# Changing a minibinder against a Streptomyces albireticuli thioesterase

The target is a thioesterase from Streptomyces albireticuli.

Target sequence: MPRFICAMPLRWSDMDSNGHVNSGAYSTYVEETRIRMFSDLIPSDPQERLTKNFFVFEQTIQFRRPLVYREKPVTVEAWTEDVGAARFVACCEIRDADTVYASSRTLMAGFDSIANRVRRFQESEREVIASFME

Starting binder sequence: GKVSIEVFEKGGKKEELIEFDEDVALRVFAKFVTEEELEKVKKNPEEEMLEKVFKKVLKKYKKKFGDEDDDDEDYDFVLEVAFRNYIIIYLASQ

Modelled complex:
Amino acid sequence: MPRFICAMPLRWSDMDSNGHVNSGAYSTYVEETRIRMFSDLIPSDPQERLTKNFFVFEQTIQFRRPLVYREKPVTVEAWTEDVGAARFVACCEIRDADTVYASSRTLMAGFDSIANRVRRFQESEREVIASFME
Amino acid sequence: GKVSIEVFEKGGKKEELIEFDEDVALRVFAKFVTEEELEKVKKNPEEEMLEKVFKKVLKKYKKKFGDEDDDDEDYDFVLEVAFRNYIIIYLASQ
């Protein structure tokens, strides 16, 4: 299955005092990528956005190599793993052709924000999520 | 808010970041965990105690939503992650 790929511009304000992309900025890159990857899952009806929501339950980011400021965007590659009836793992690599700077695993689950409960995915949602599965 | 846990290797280099949303953990379990259960975990935060408390809380959660016969591994796994993160929040507040 092909990975989702997007370009992620670096911001000067993303750098820490050592000139490296700070840990919080990696979280931002991962979040932005996930939103783009799953844009087709966002309901147009505001009520459905609440009852047919997705929540991040936990995210782990592993730092592999420091990333320094540059004008050329970094690449984010994303895919899904462990796709089930109510949860999946969204995976990212923040990288160049030959270097992985960081990788992430994000536990996502369906959530009904009105009932405050974990919910099962609809068939159409599962199809989109699985289309990125490795 | 977001809870962030930084993990460092020996020598101080940051190895990983673990994040979860405080609100998600609270919304899932705050109404299903009693003060008595939290005190048991506070007094004995070993894995065996956490598992005992989680299984009781999970049963209450499933009863609330009519899912008592649902043994879906995905469902239980997500709830256990939320439970453990709720316990982290609770213990940090003590």

Every structure and binding effect described here is computed rather than measured.

## The binder's second strand and helices

What happens when the binder's Glu16, in its second strand, changes to Val and Val24, in its first helix, to Leu?

Computed binding stays about level, so the starting sequence remains the working design. Glu16 rests against the target's Thr60 and Gln62, which Val only grazes. The longer Leu24 keeps the target's Phe55 and Phe57 and reaches Phe111, while binder Val28 loses Phe57. These gains and losses may cancel.

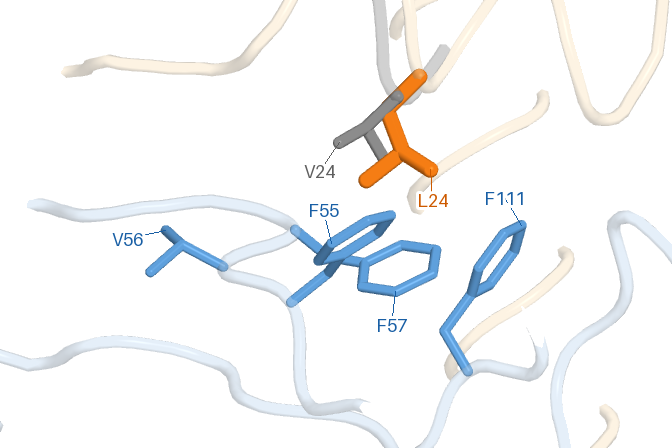
Binder Val24 to Leu, with the old side chain gray, the new one orange, and target residues including Phe55, Phe57 and Phe111 blue. Here and below, any dashes link polar atoms that lie close in one sampled model; some don't hold up in repeat predictions, and the text doesn't count them.

How does the binder fare with Val28 to Ala in the first helix and Phe65 to His in the third?

The calculation disfavors the pair, and it is dropped. Val28 lies against the target's Phe57 and Phe111, whereas Ala makes no lasting contact. His65 still meets target Arg117, though binder Tyr75 loses its hydrogen bond to that arginine. Reduced hydrophobic contact is a plausible cause, but the changes are not separated.

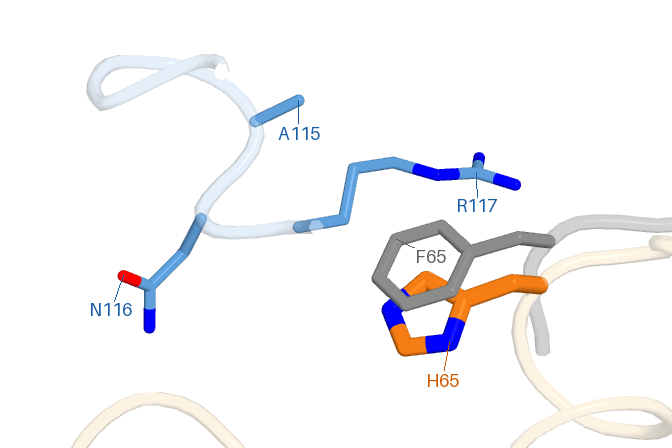
Binder Phe65 to His, beside target Ala115, Asn116 and Arg117.

What about Phe65 to Tyr, with Phe77 to Tyr and Leu79 to Asp in the binder's fourth helix?

Computed binding goes down sharply, and no reliable bound arrangement emerges. In the working design, these residues touch the target's Arg117, Leu107 and Val118, respectively. Asp79 would put a charge against a nonpolar valine, which is usually costly, although either tyrosine could contribute.

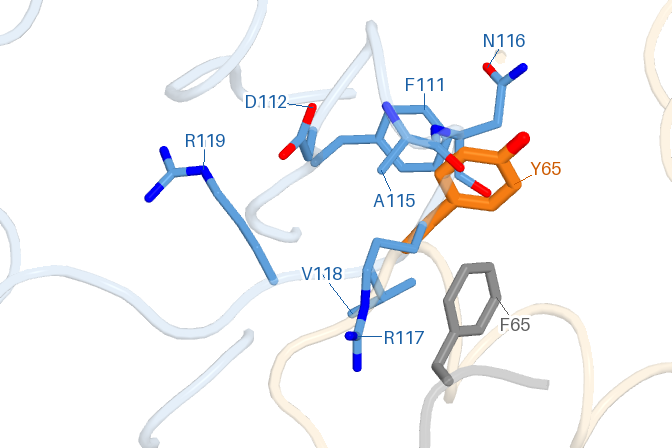
Binder Phe65 to Tyr, overlaid on the earlier design's pose, with target residues including Asn116, Arg117 and Val118.

What comes of Glu19 to Ser in the binder's second strand and Asp74 to Ser in its fourth helix?

The calculation has no clear preference, and neither change is kept. Ser19 gives up hydrogen bonds to target Ser27 and Gln59 but preserves the backbone pairing with Gln59. Ser74 trades a salt bridge with target Arg87 for hydrogen bonds to the backbone of Ala85 and Ala86, which may compensate.

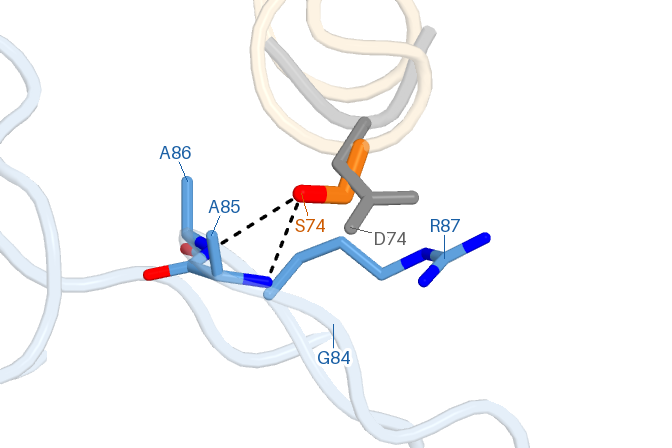
Binder Asp74 to Ser, with target Gly84, Ala85, Ala86 and Arg87.

Where do Glu16 to Tyr and Leu17 to Ala, both in the second strand, take the binder when joined by Phe65 to Lys?

This step is strongly disfavored, leaving the binder's placement uncertain. Leu17 pairs its backbone with target Ile61 and lays its side chain against Ile61 and Phe63. Ala would remove most of that nonpolar cover, possibly loosening the strand. The other changes could disturb contacts with the target's Thr60, Gln62 and Arg117.

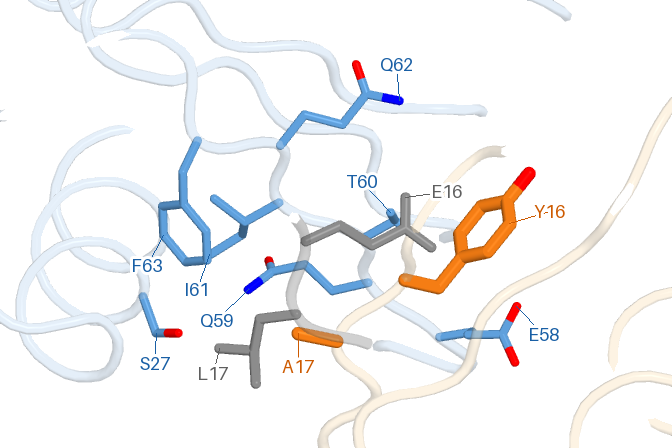
Binder Leu17 to Ala and Glu16 to Tyr, overlaid on the earlier design's pose, near target Thr60, Ile61, Gln62 and Phe63.

What if Lys14 to Pro, in the loop before that strand, accompanies Val24 to Leu and Phe65 to His?

Computed binding is essentially unchanged, and the working design stands. Pro14 keeps contact with target Phe63 but cannot supply lysine's hydrogen bond to Ser23. Leu24 again reaches target Phe111, and His65 adds a backbone hydrogen bond to Arg117. Tolerance of His65 here suggests that Val28 to Ala was the costly half of the earlier pair.

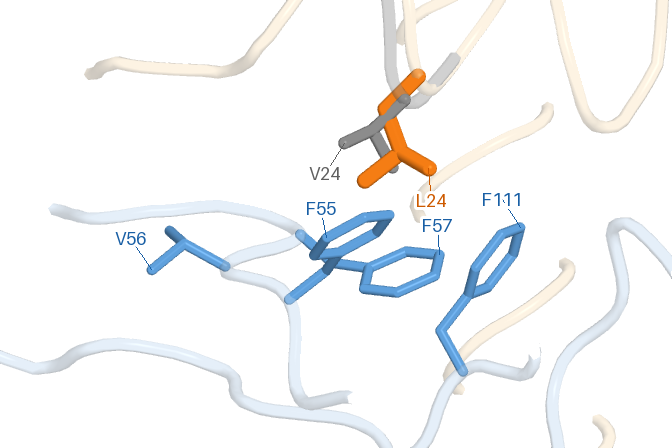
Binder Val24 to Leu, among target Phe55, Val56, Phe57 and Phe111.

## Around the target's arginines and phenylalanines

What is the effect of Asp72 to Tyr, in the loop before the binder's fourth helix, with Asp74 to Gln?

Computed binding drops steeply, with no dependable model of the complex. The aspartates form salt bridges with the target's Arg120 and Arg87, respectively, and both replacements are larger and neutral. Since Ser74 is tolerated, the trouble may be added bulk or the loss of both charges together.

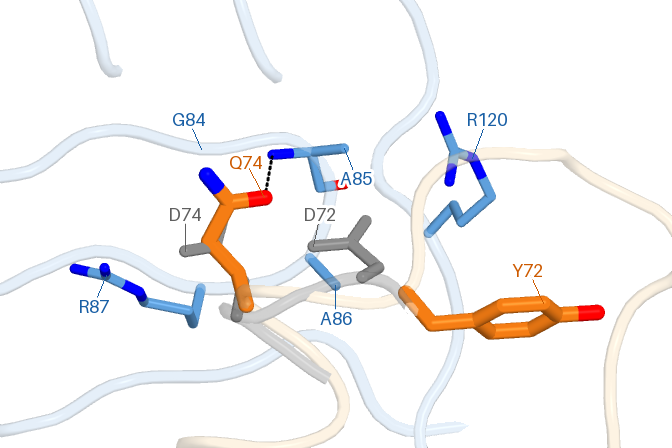
Binder Asp74 to Gln and Asp72 to Tyr, with target residues including Arg87 and Arg120.

How does the calculation treat the binder's Glu16 to Asp and Asp72 to Lys?

It neither favors nor disfavors them, and they are set aside. The shorter Asp16 loses target Thr60 and only brushes Gln62. Lys72 lets go of target Arg120, but binder Asp71 takes over the salt bridge, so neighboring acids seem able to cover for one another. Binder Asp67 also loses its bridge to target Arg117.

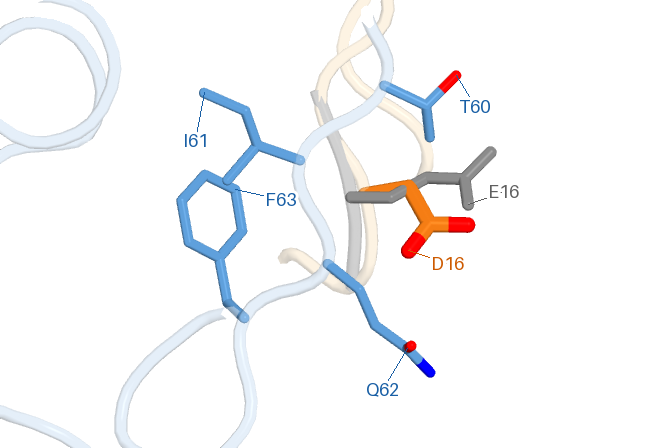
Binder Glu16 to Asp, alongside target Thr60, Ile61, Gln62 and Phe63.

What follows from Phe20 to Tyr in the binder's second strand, Arg27 to Tyr in its first helix, and Phe65 to Ile?

The combination is heavily disfavored and cannot be placed on the target with confidence. Beforehand, Phe20 only skims target Phe57 and Glu58, and Arg27 sits at the fringe of Phe55, Ser113 and Asn116. Ile65 removes a flat ring from beside target Arg117, which may matter, but the contacts do not single out a cause.

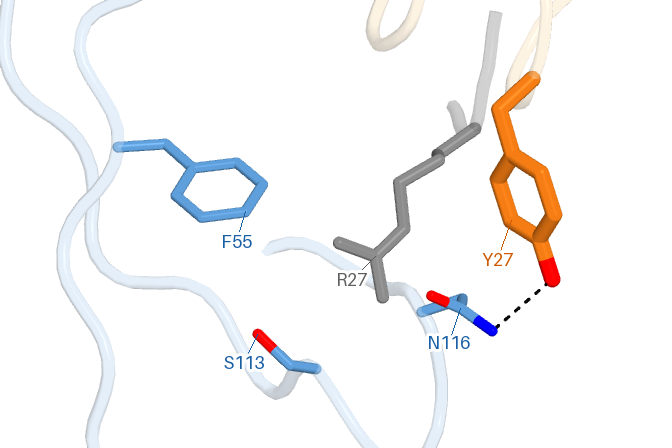
Binder Arg27 to Tyr, near target Phe55, Ser113 and Asn116.

How do Val28 to Tyr, Asp74 to Phe and, in the loop after the third helix, Asp67 to Gly affect the binder?

They send computed binding far down, and no trustworthy pose remains. Tyr may be too large for the place Val28 fills against target Phe57 and Phe111. The other changes remove the acids paired with target Arg87 and Arg117, so both crowding and lost charge are possible explanations.

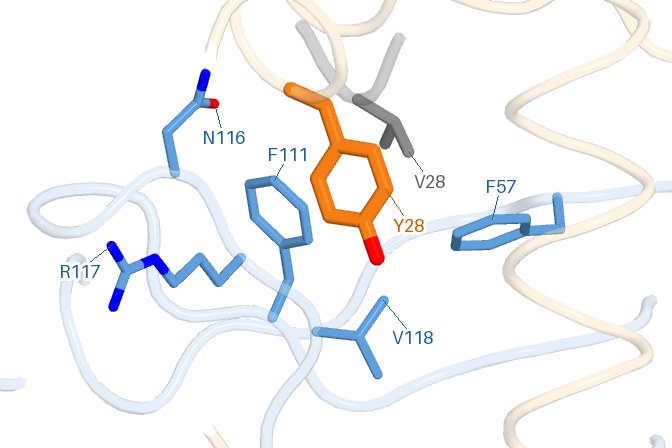
Binder Val28 to Tyr, with target residues including Phe57, Phe111 and Val118.

What does the binder's Glu19 to Tyr do alongside Asp74 to Asn?

The calculation strongly disfavors this step and settles on no convincing complex. Tyr19 puts a large ring where glutamate hydrogen-bonds to target Ser27 and Gln59, while Asn74 cannot form the salt bridge with Arg87. Serines at these same positions are tolerated, so side-chain size or shape seems a likelier cause than charge alone.

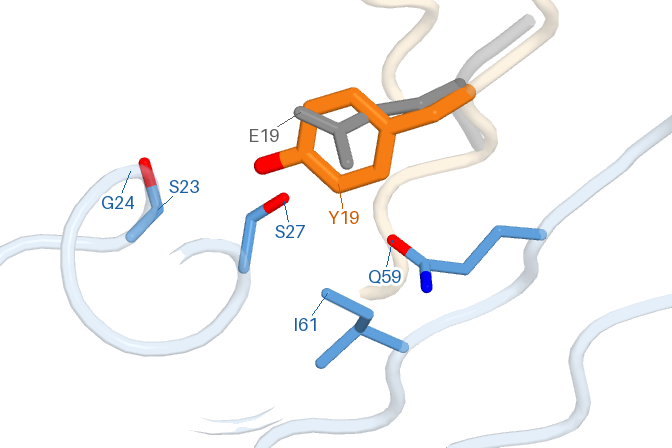
Binder Glu19 to Tyr, near target Ser23, Ser27, Gln59 and Ile61.

And Tyr75 to Trp with Val81 to Tyr, both in the binder's fourth helix?

Computed binding falls a long way, and the new contacts cannot be read reliably. Tyr75 hydrogen-bonds to target Arg117 and leans on Val118, while Val81 fits against target Glu58 and Leu107. Enlarging both may keep the helix from seating.

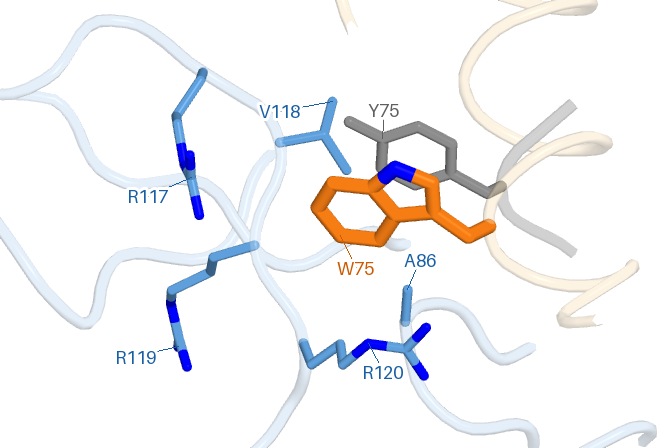
Binder Tyr75 to Trp, with target Ala86 and Arg117 through Arg120.

What happens with Glu15 to Gly in the binder's second strand, together with Phe65 to His and Asp67 to Leu?

Computed binding goes up, and all three changes enter the working design. Gly15 preserves the backbone pairing with target Phe63, which needs no side chain. His65 stays against target Arg117 and hydrogen-bonds to the backbone of Asn116, something a phenylalanine ring cannot do. Leu67 replaces the salt bridge to Arg117 with packing, plausibly along the arginine's hydrocarbon stem.

Elsewhere, binder Glu6, Arg27 and Asp74 gain hydrogen bonds to target Ser23, Asn116 and Ala86, respectively. Earlier steps containing His65 bring no gain, so the credit stays with the combination.

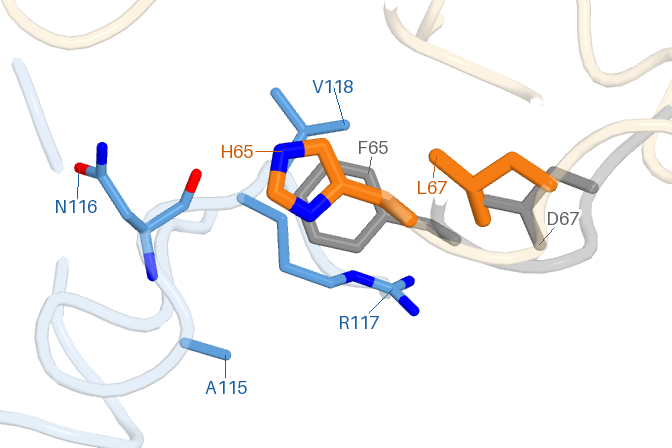
Binder Phe65 to His and Asp67 to Leu, beside target Ala115 through Val118.

## The hydrophobic patch and neighboring strands

How does this working design respond to Val7 to Ile, in its first strand, and Val24 to Leu?

The pair is favored by the calculation and carried forward. Position 7 has no stable target contact with either side chain. Leu24 adds target Phe111 to Phe55 and Phe57, as it does in two earlier steps that show no gain. The benefit may therefore depend on the new background, or on Ile7 acting within the binder's fold.

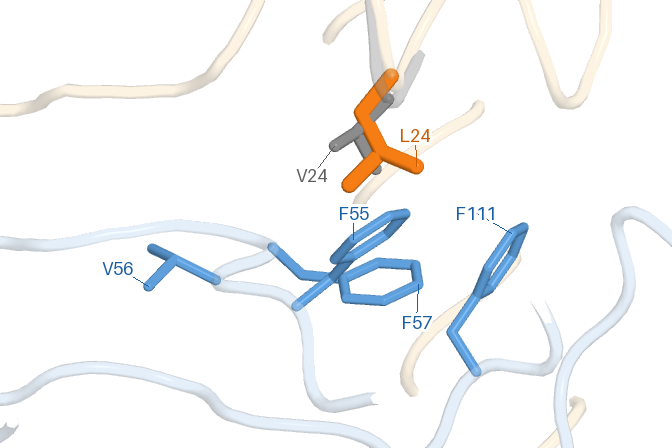
Binder Val24 to Leu, with target Phe55, Val56, Phe57 and Phe111.

What results from Phe29 to Met in the binder's first helix and Phe77 to Tyr in its fourth?

Computed binding rises, and both join the working design. Neither Phe29 nor Met29 holds on to the target, and Tyr77 keeps target Leu107 while losing Arg87. Binder Arg27 gains hydrogen bonds to target Asn116 and the backbone of Ser113, Val28 regains Phe57, and Leu24 loses Phe111. A small resettling of the first helix might explain the gain, though neither change is tested alone.

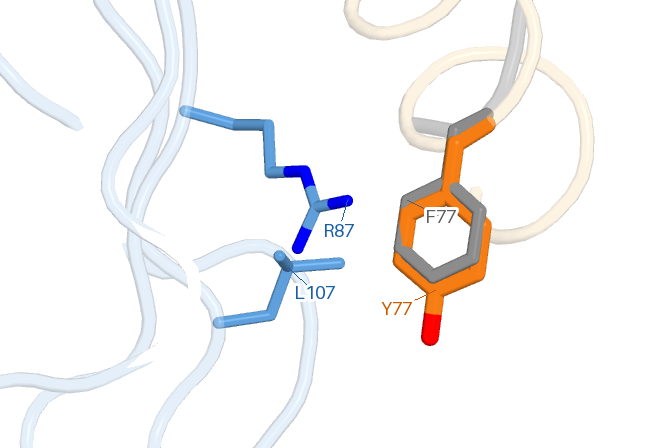
Binder Phe77 to Tyr, near target Arg87 and Leu107.

What about the binder's Glu16 to Leu together with His65 to Ile?

The calculation disfavors them by a wide margin, and they are not kept. Leu16 only grazes target Thr60 and Gln62, where glutamate sits closely. Ile65 still touches target Arg117 and forms a backbone hydrogen bond with it, but histidine's bond to Asn116 disappears, as does binder Arg27's bond to target Ser113. Since Val and Asp are tolerated at position 16, Ile65 is the likelier cause.

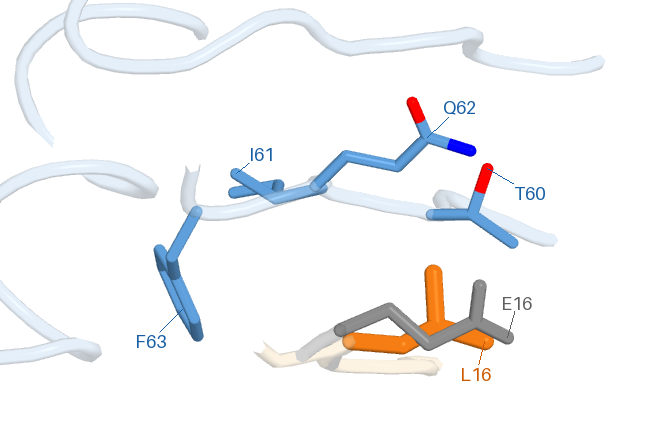
Binder Glu16 to Leu, alongside target Thr60, Ile61, Gln62 and Phe63.

## The whole interface

The best design overall carries Val7 to Ile, Glu15 to Gly, Val24 to Leu, Phe29 to Met, Phe65 to His, Asp67 to Leu and Phe77 to Tyr. Its computed binding is far above that of the start, and its interface is predicted with confidence.

Final binder sequence: GKVSIEIFEKGGKKGELIEFDEDLALRVMAKFVTEEELEKVKKNPEEEMLEKVFKKVLKKYKKKHGLEDDDDEDYDYVLEVAFRNYIIIYLASQ

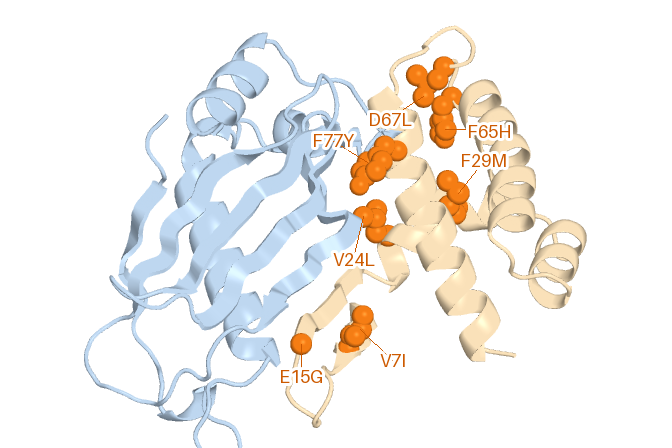
The final complex, with the target pale blue, the binder pale orange, and side chains that differ from the start as orange spheres.

What does this target want from a binder?

The predictions favor a strand whose backbone, at binder positions 15, 17 and 19, pairs with target Phe63, Ile61 and Gln59, with Leu17 adding nonpolar cover. Beside it, aliphatic side chains at binder positions 24, 28, 78, 79, 81 and 82 cover the target's Phe55, Phe57, Leu107, Phe111 and Val118, with an aromatic ring at 77 against Leu107.

Around target Arg117, the favored design sets Tyr61, His65 and Leu67, while Arg27 and His65 hydrogen-bond to target Asn116. Binder aspartates at 70, 72 and 74 meet target Arg120 and Arg87, although individual salt bridges appear replaceable.

The predictions argue against bulky rings at binder positions 19, 28, 74 and 81, Trp at 75, Ala at 17 or 28, Asp at 79, Ile at 65, and removing the acids at 72 and 74 together. Each warning comes from changes made in combination, so the blame on any single residue remains an inference.